Researcher: A histidine sits among methionines, other hydrophobic residues and acidic side chains at this site on a bacterial death-on-curing family toxin, from a type II toxin-antitoxin system.

The target is: MIGLTEAHVIMIHDDVINSNELQGLASDKSLASCIDRIDKRIDYALIGDVYHLAACYAAFIAQAHAFNDANKRTAFAAMDMILALNGIELEYDPVIAGDMIISIVTGQVDENDLAAWLRKQ

The starting minibinder, with 86 residues, is: SEAARQQQLIDEVAGLFIKLVMLMKKVKQTKKEIKELGDSEEKQAKIAALKAEQAKLLVQQQAVIAQGLSEAAEMLEFVEKQRAQQ

Predicted complex (target, then binder):
Amino acid sequence: MIGLTEAHVIMIHDDVINSNELQGLASDKSLASCIDRIDKRIDYALIGDVYHLAACYAAFIAQAHAFNDANKRTAFAAMDMILALNGIELEYDPVIAGDMIISIVTGQVDENDLAAWLRKQ
Amino acid sequence: SEAARQQQLIDEVAGLFIKLVMLMKKVKQTKKEIKELGDSEEKQAKIAALKAEQAKLLVQQQAVIAQGLSEAAEMLEFVEKQRAQQ
Repeated sequence: MIGLTEAHVIMIHDDVINSNELQGLASDKSLASCIDRIDKRIDYALIGDVYHLAACYAAFIAQAHAFNDANKRTAFAAMDMILALNGIELEYDPVIAGDMIISIVTGQVDENDLAAWLRKQ
Repeated sequence: SEAARQQQLIDEVAGLFIKLVMLMKKVKQTKKEIKELGDSEEKQAKIAALKAEQAKLLVQQQAVIAQGLSEAAEMLEFVEKQRAQQ
């Protein structure tokens, strides 16, 4: 199961952020710790499938707030990228997916709920 | 180490594929925007700007493909060298 490195997530972030927004990583947060947390779950076989992996990236990136701007957009794009890297092309409503990512940040749902939703699409 | 080098090549190839997917999505989006504007005289400047952006993205896509082919060849050569040493 292939994950994203910190450098990959930064590439995705730099792609989705607009030039007039605050660029770069937040000084008081660690994207590397966020990625390491996912890598540990892969290493310990705690990721059940690609949908679960994609949902982990969305949830953990959004919750970490490691970027100054575009954290939610980066979370969504990383999720979509994990699916694409594994040959999965879903026809899902990006508004609903974005709302679920917001709900993860507020604590209303978790990454398992998002993974379950992705599997149904 | 050999394992570290192999992992570095895998990560670099994955990075190039990620950039290719992002470029393909942008090309698809600009094509859709051009189609939606396509018959409006008052929007011709916007259409020209979108076509220029699309041409730029396609050049970047070709560069990413060329880099990906070069790195894939390096990976195959590395694997063959290791197999010959066993």

How do they meet?

Modeller: The binder's first helix lies against that histidine, target His8, and hydrophobic target residues including Met81 and Leu85, while its lysines reach target Asp15 and Asp80. All structures and outcomes here are computed, with nothing measured experimentally.

Researcher: The first binder mutant combines Ile18Leu and Val21Ile. Ile18 rests against target His8, Met81 and Leu85, and Val21 against target Met81. What happens?

Modeller: The pair is predicted to weaken binding. Leu18 adds target Leu4 and Met11, and Ile21 keeps target Met81, so the contacts alone don't explain the loss. The parent sequence, meaning the best so far, stays in place unless a mutant improves on it.

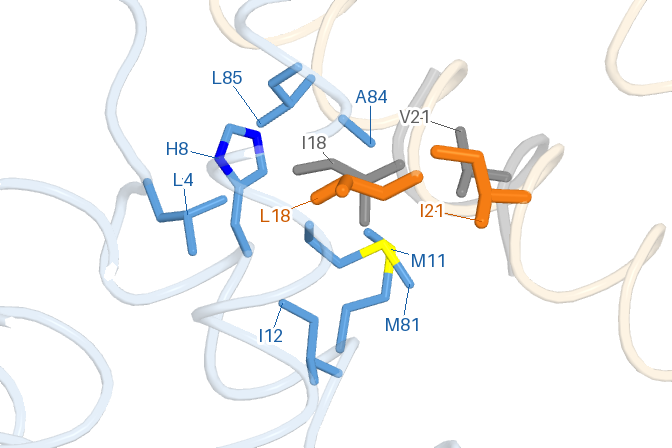
Ile18Leu and Val21Ile near target His8, Met81 and Leu85, with old side chains gray, new ones orange and target residues blue. The close-ups each come from a single predicted structure, whose polar contacts are dashed; the description keeps to bonds found in a majority of the models.

Researcher: What about Gly15Thr with Ile18Trp? Both original residues meet target His8, the glycine through a backbone hydrogen bond.

Modeller: That is expected to hurt badly, and no reliable binding arrangement emerges. Both replacements are larger, so crowding near the histidine is a plausible cause.

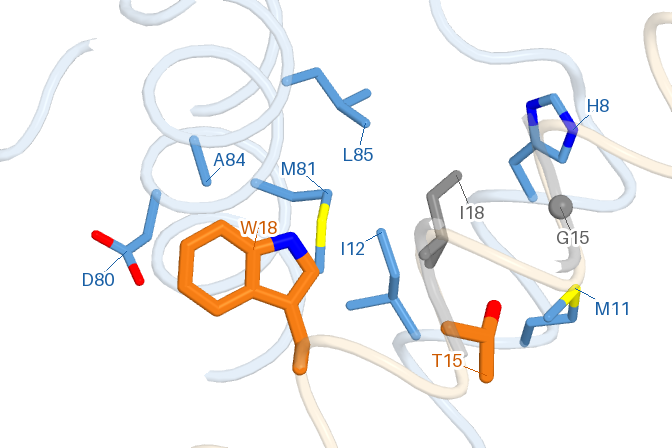
Ile18Trp and Gly15Thr overlaid on the parent's pose, beside target His8, Met11 and Met81.

Researcher: Suppose Val21Ile comes with Met75Leu. Val21 touches target Met81, while Met75, in the binder's third helix, has no consistent target partner.

Modeller: The predicted effect is positive, and this becomes the parent sequence. Ile21 reaches target Ala84 and Leu85 as well as Met81, and Leu75 makes no lasting contact. Isoleucine's extra carbon may fill the hydrophobic patch better, but neither change is tested alone.

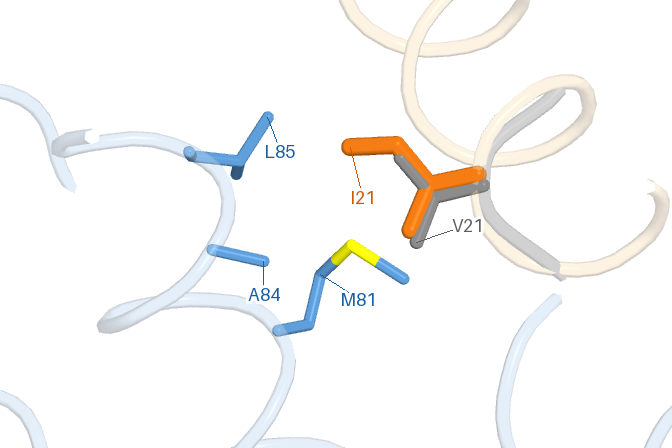
Val21Ile beside target Met81, Ala84 and Leu85.

Researcher: Take Asp11Pro, Phe17Gln, Ile21Ala and Lys26Met. On the target, the aspartate contacts Thr5 and His8, the phenylalanine Leu85, the isoleucine that hydrophobic patch, and the lysine Asp15.

Modeller: These are predicted to destabilize the complex greatly. The binder's placement becomes uncertain, perhaps because proline strains the helix while the other changes remove hydrophobic surface and a salt bridge.

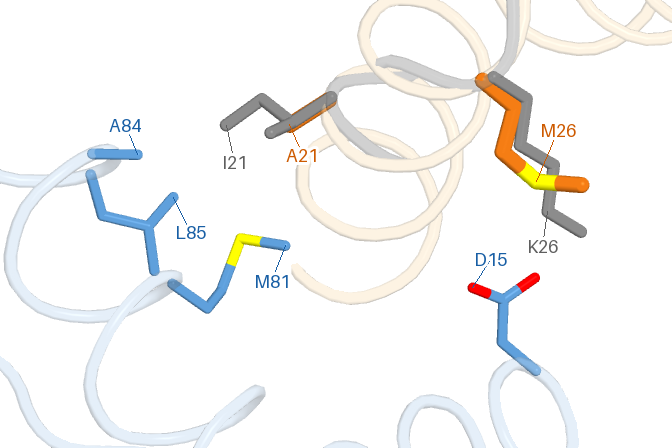
Lys26Met and Ile21Ala on the parent's pose, with target Asp15, Met81, Ala84 and Leu85.

Researcher: And Asp11Glu, Lys19Gly, Met22Tyr and Lys25Ala? Asp11 meets target Thr5 and His8, Lys19 target Met11, Met22 target Ile12 and Asp15, and Lys25 target Asp80.

Modeller: The predicted effect is strongly negative, with no dependable fit. Losing the salt bridge to target Asp80 could contribute, as could a flexible glycine within the helix.

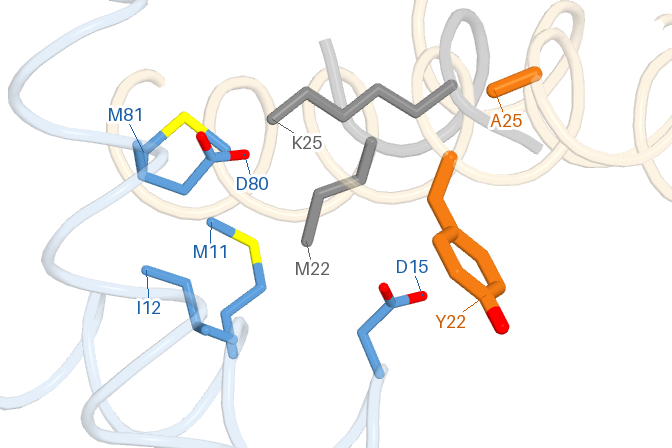
Met22Tyr and Lys25Ala on the parent's pose, near target Ile12, Asp15 and Asp80.

Researcher: How do Asp11Tyr, Phe17Leu and Ile18Leu fare? Together, the original residues cover target Thr5, His8, Met81 and Leu85.

Modeller: They are predicted to weaken binding sharply, leaving the pose unresolved. Both leucines remain hydrophobic, so their shapes or the tyrosine's bulk may be responsible.

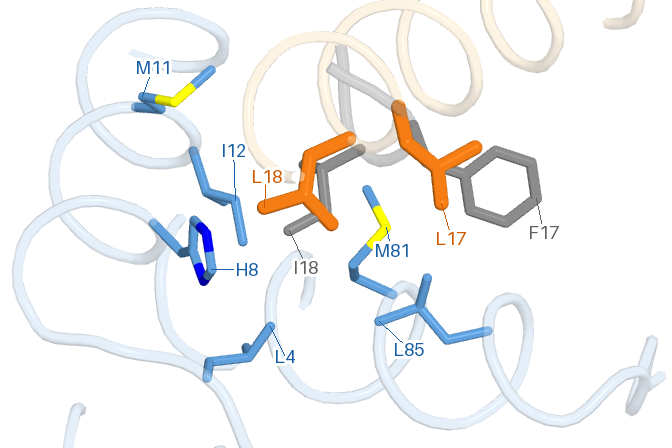
Ile18Leu and Phe17Leu with target His8, Met81 and Leu85.

Researcher: Consider Asp11Leu, Phe17Ile, Lys25Tyr and Lys26Met. The first two positions touch target Thr5, His8 and Leu85, and the lysines pair with target Asp80 and Asp15.

Modeller: This mutant is expected to hurt greatly and cannot be placed with confidence. Neither lysine's replacement is positive, which probably leaves both target aspartates poorly matched.

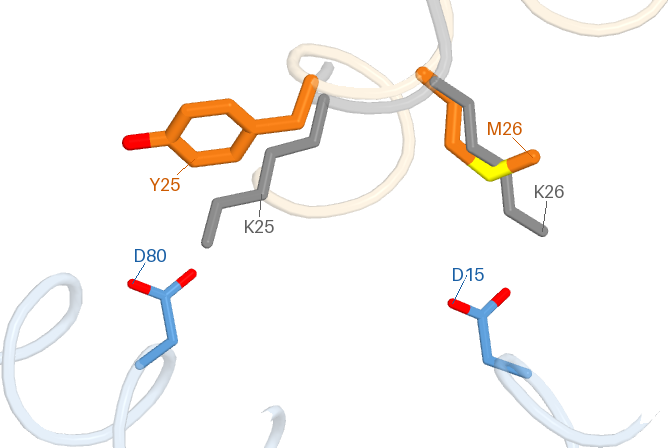
Lys25Tyr and Lys26Met on the parent's pose, beside target Asp15 and Asp80.

Researcher: What of Asp11Asn, Phe17Met, Ile18Trp and Lys19Trp, replacing residues that span target Thr5, His8, Met11, Met81 and Leu85?

Modeller: They are predicted to destabilize the complex severely. No clear arrangement remains, possibly because two tryptophans need more room than this surface offers.

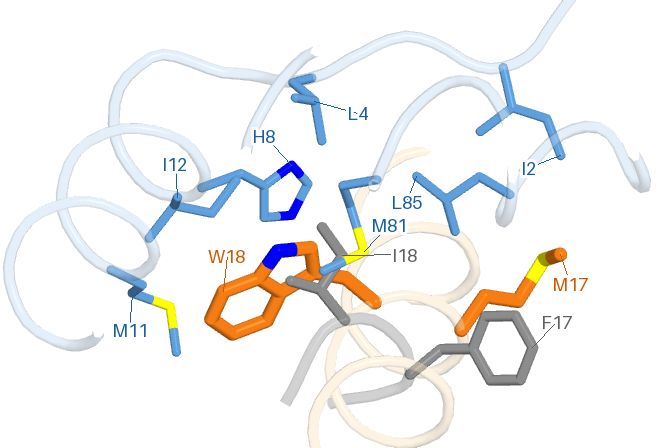
Ile18Trp and Phe17Met near target His8, Met81 and Leu85.

Researcher: Next are Ala14Glu, Gly15Ile, Ile18Val and Met22His. Ala14 grazes target His8, Gly15 and Ile18 also meet it, and Met22 lies against target Ile12 and Asp15.

Modeller: The predicted effect is very negative, and the binder sits differently. Glu14 brushes target Ala7 and Met11, Val18 just reaches that methionine, and Ile15 and His22 lack stable partners. Bulk in place of glycine may push the helix away.

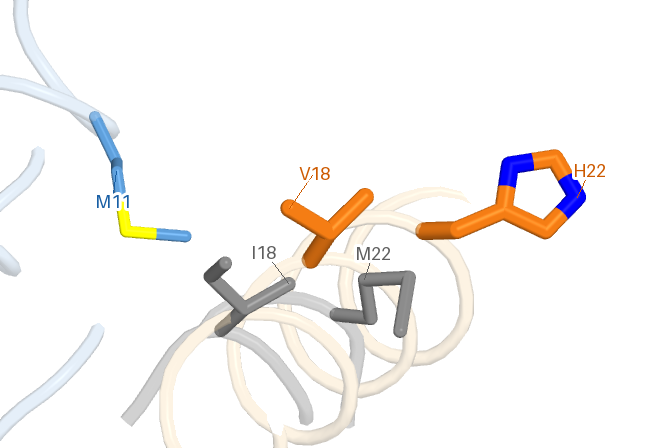
Ile18Val and Met22His with target Met11, the parent overlaid on the mutant's pose.

Researcher: What about Gly15Ser, Ile21Met and Lys26Gln? Their current target partners are, respectively, His8, the patch of Met81, Ala84 and Leu85, and Asp15.

Modeller: Together they are predicted to weaken binding substantially. Ser15 retains the backbone hydrogen bond, but Met21 touches only target Met81, and Gln26 trades the salt bridge for a hydrogen bond. These losses may outweigh new contacts from binder Phe17 to target Ala84 and binder Met22 to target Met11.

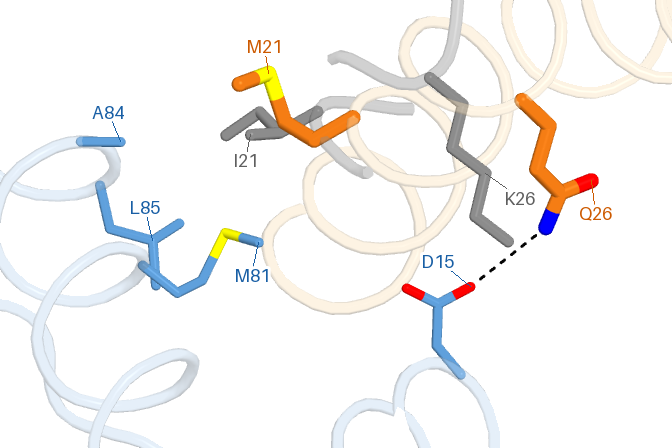
Ile21Met and Lys26Gln beside target Asp15, Met81, Ala84 and Leu85.

Researcher: And Asp11Gly, Ala14Val, Ile18Val and Lys26Thr? The first three positions all meet target His8, while the lysine pairs with target Asp15.

Modeller: This combination is expected to hurt a great deal, with no trustworthy pose. A looser helix and a missing charge pair are possible reasons.

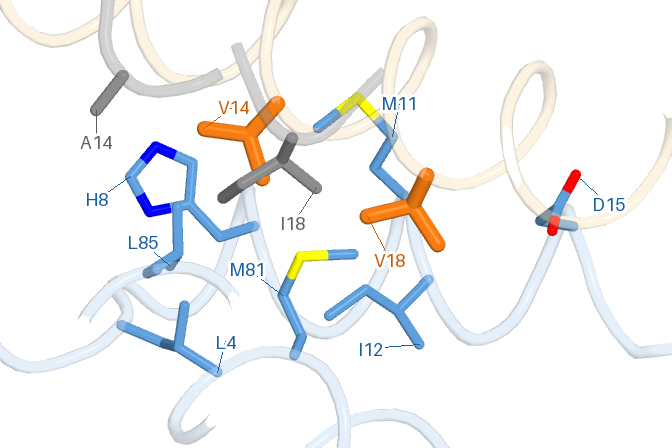
Ile18Val and Ala14Val on the parent's pose, near target Leu4, His8 and Met81.

Researcher: Take Ile18Val, Ile21Val and Leu23Ala. Both isoleucines touch target Met81 and Leu85, among others, while Leu23 has no regular partner.

Modeller: The predicted effect is negative. Val18 meets target His8, Met11, Ile12 and Met81, and Val21 only the last of these. Neither reaches target Leu85, suggesting that valine is too short.

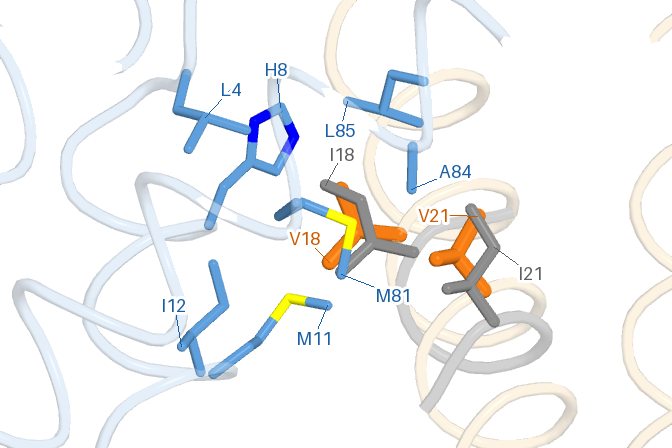
Ile18Val and Ile21Val with target His8, Met81, Ala84 and Leu85.

Researcher: What if Asp11Met accompanies Ile18Leu? Asp11 contacts target Thr5 and His8, and Ile18 target His8, Met81 and Leu85.

Modeller: That is predicted to destabilize the complex greatly, and its geometry becomes uncertain. Every mutant carrying Leu18 fares worse, hinting that the position of the side chain's branch matters, though none isolates it.

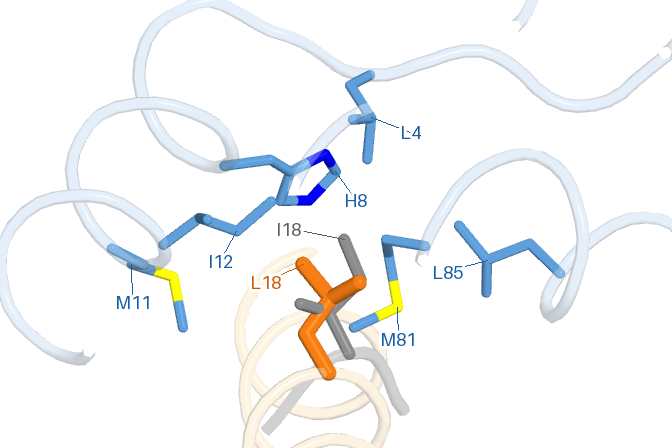
Ile18Leu among target Leu4, His8, Met11, Met81 and Leu85.

Researcher: How about Ile18Pro and Lys25Ile, replacing that same isoleucine and the partner of target Asp80?

Modeller: The pair is expected to hurt severely. No convincing fit appears, probably because proline disrupts the helix's hydrogen bonding and isoleucine cannot form a salt bridge.

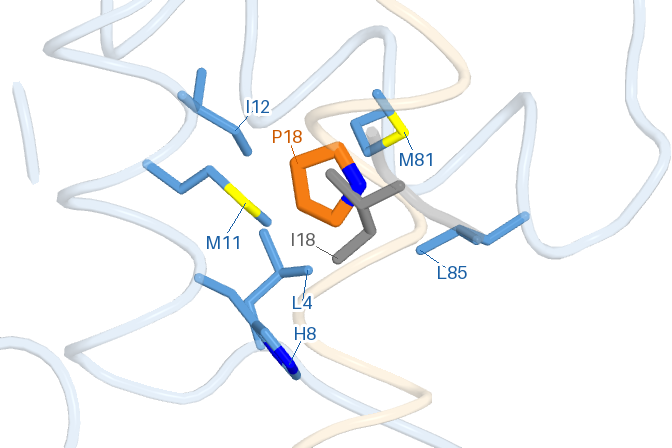
Ile18Pro on the parent's pose, near target His8, Met81 and Leu85.

Researcher: Consider Ile10Arg, Gly15Ala, Ile18Val and Gln85Lys. Of these binder residues, only Gly15 and Ile18 consistently touch the target, sharing its His8.

Modeller: This mutant is predicted to weaken binding. Ala15 keeps the backbone hydrogen bond and adds target Met11. Val18 holds target His8 and Met81 but loses Leu85, which may be the cost.

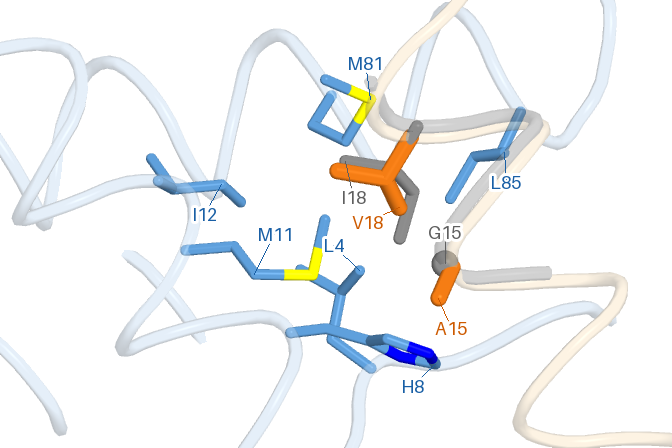
Ile18Val and Gly15Ala beside target His8, Met11, Met81 and Leu85.

Researcher: And Ile18Val and Ile21Val with Met24Phe? The isoleucines share target Met81 and Leu85, while Met24 makes no persistent contact.

Modeller: These are expected to hurt. Val18 touches target His8, Met11 and Met81, Val21 keeps only target Met81, and Phe24 finds no partner. Reduced coverage of target Ala84 and Leu85 is a likely reason.

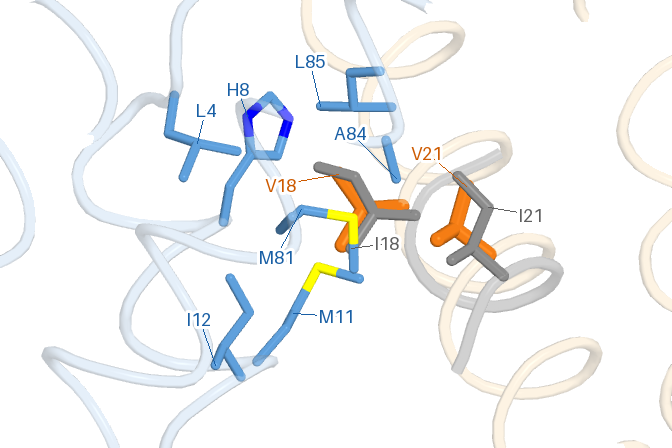
Ile18Val and Ile21Val near target Met11, Met81, Ala84 and Leu85.

Researcher: What about Asp11Asn, Ile18Tyr, Ile21Val and Lys25Leu? The original residues run from target Thr5 and His8 across the hydrophobic patch to target Asp80.

Modeller: The predicted effect is strongly negative, with no settled placement. An oversized ring at binder position 18 and the lost salt bridge could both contribute.

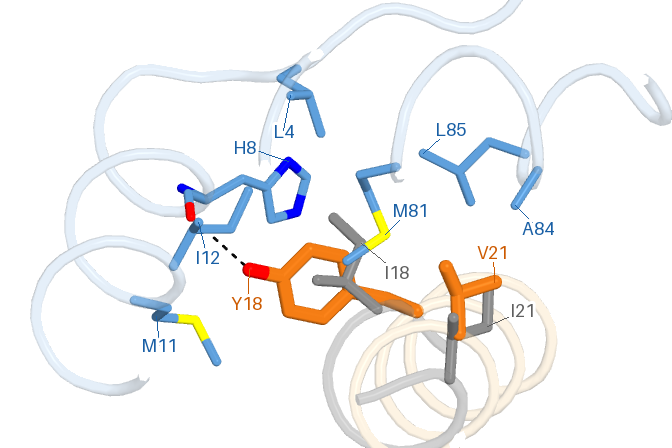
Ile18Tyr and Ile21Val with target His8, Met81 and Leu85.

Researcher: Take Asp11Asn, Ala14Ile, Leu69Pro and Gln82Tyr. Asp11 meets target Thr5 and His8, and Ala14 skims that histidine. Binder Leu69, in a loop, and Gln82, in the third helix, lack regular partners.

Modeller: This set is predicted to strengthen binding and becomes the parent sequence. Asn11 preserves the aspartate's contacts, Ile14 rests against target Ile2 and His8, and Tyr82 brushes target Ala84, while Pro69 has no steady partner. Binder Ile18 also gains target Leu4, and binder Phe78 gains target Leu85 and Gly87. Broader hydrophobic packing probably helps, though no single change can take the credit.

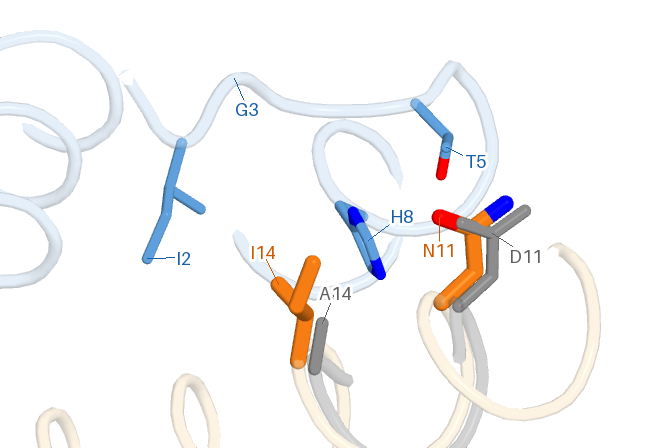
Asp11Asn and Ala14Ile beside target Ile2, Gly3, Thr5 and His8.

Researcher: What of Ile34Val, Gln54Glu and Ser70Pro, one in each binder helix? None of the original residues consistently touches the target.

Modeller: They are predicted to stabilize the complex and are carried forward. The new residues also lack stable contacts, but binder Phe78 shifts from target Leu85 and Gly87 to target Ile2. Proline may reposition the third helix, though the contacts don't establish a cause.

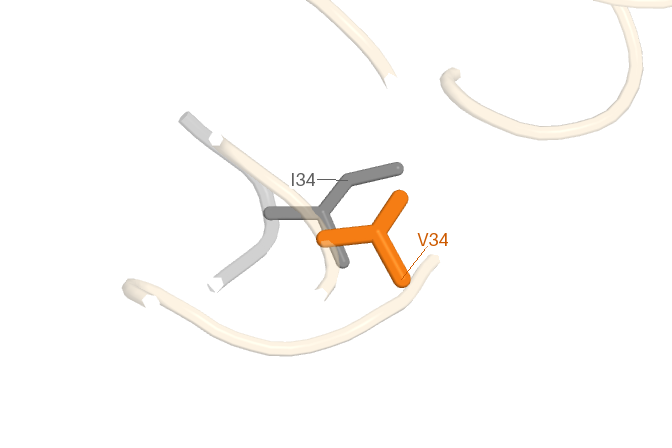
Ile34Val, with no target residue close enough to draw.

Researcher: Which design is best overall?

Modeller: That latest parent, whose accumulated changes are predicted to strengthen binding greatly over the start, with a confidently modelled interface. It carries Asp11Asn, Ala14Ile, Val21Ile, Ile34Val, Gln54Glu, Leu69Pro, Ser70Pro, Met75Leu and Gln82Tyr.

Its sequence is: SEAARQQQLINEVIGLFIKLIMLMKKVKQTKKEVKELGDSEEKQAKIAALKAEEAKLLVQQQAVIAQGPPEAAELLEFVEKYRAQQ

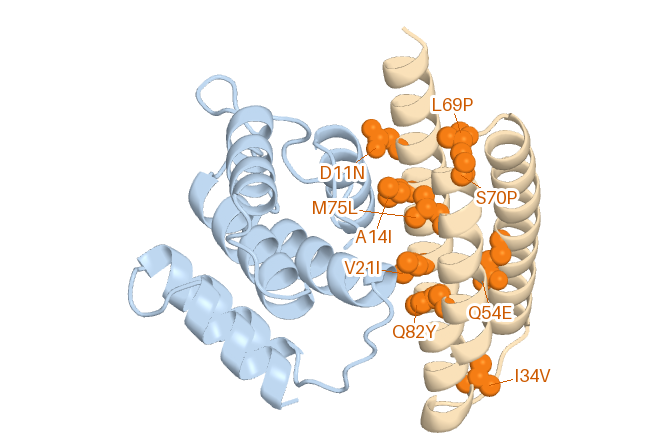
The whole final complex, with the target pale blue, the binder pale orange and side chains differing from the start as orange spheres.

Researcher: So what does this target want from a binder?

Modeller: The predictions favor an unbroken first helix with a closely fitted hydrophobic face. Binder Ile18 is central, against target Leu4, His8, Met11, Met81 and Leu85. Binder Ile21 covers target Met81, Ala84 and Leu85, with binder Phe17 also on that leucine. Around target His8, the favored binder residues are a compact polar Asn11, a hydrophobic Ile14 and a tiny Gly15.

They also favor positive charges alongside that face: binder Lys25, Lys26 and Lys28 pair with target Asp80, Asp15 and Glu89, respectively. The long side chains of binder Lys19 and Met22 lie against target Met11 and Asp15. From the third helix, binder Leu75 and Phe78 cover target Ile2, and binder Tyr82 meets target Ala84.

Because the changes come in groups, individual preferences remain inferences. With that limit, the predictions favor keeping isoleucine at binder positions 18 and 21, and avoiding larger residues at 15, proline within the contact helix, and neutral replacements for the lysines that pair with the target's aspartates.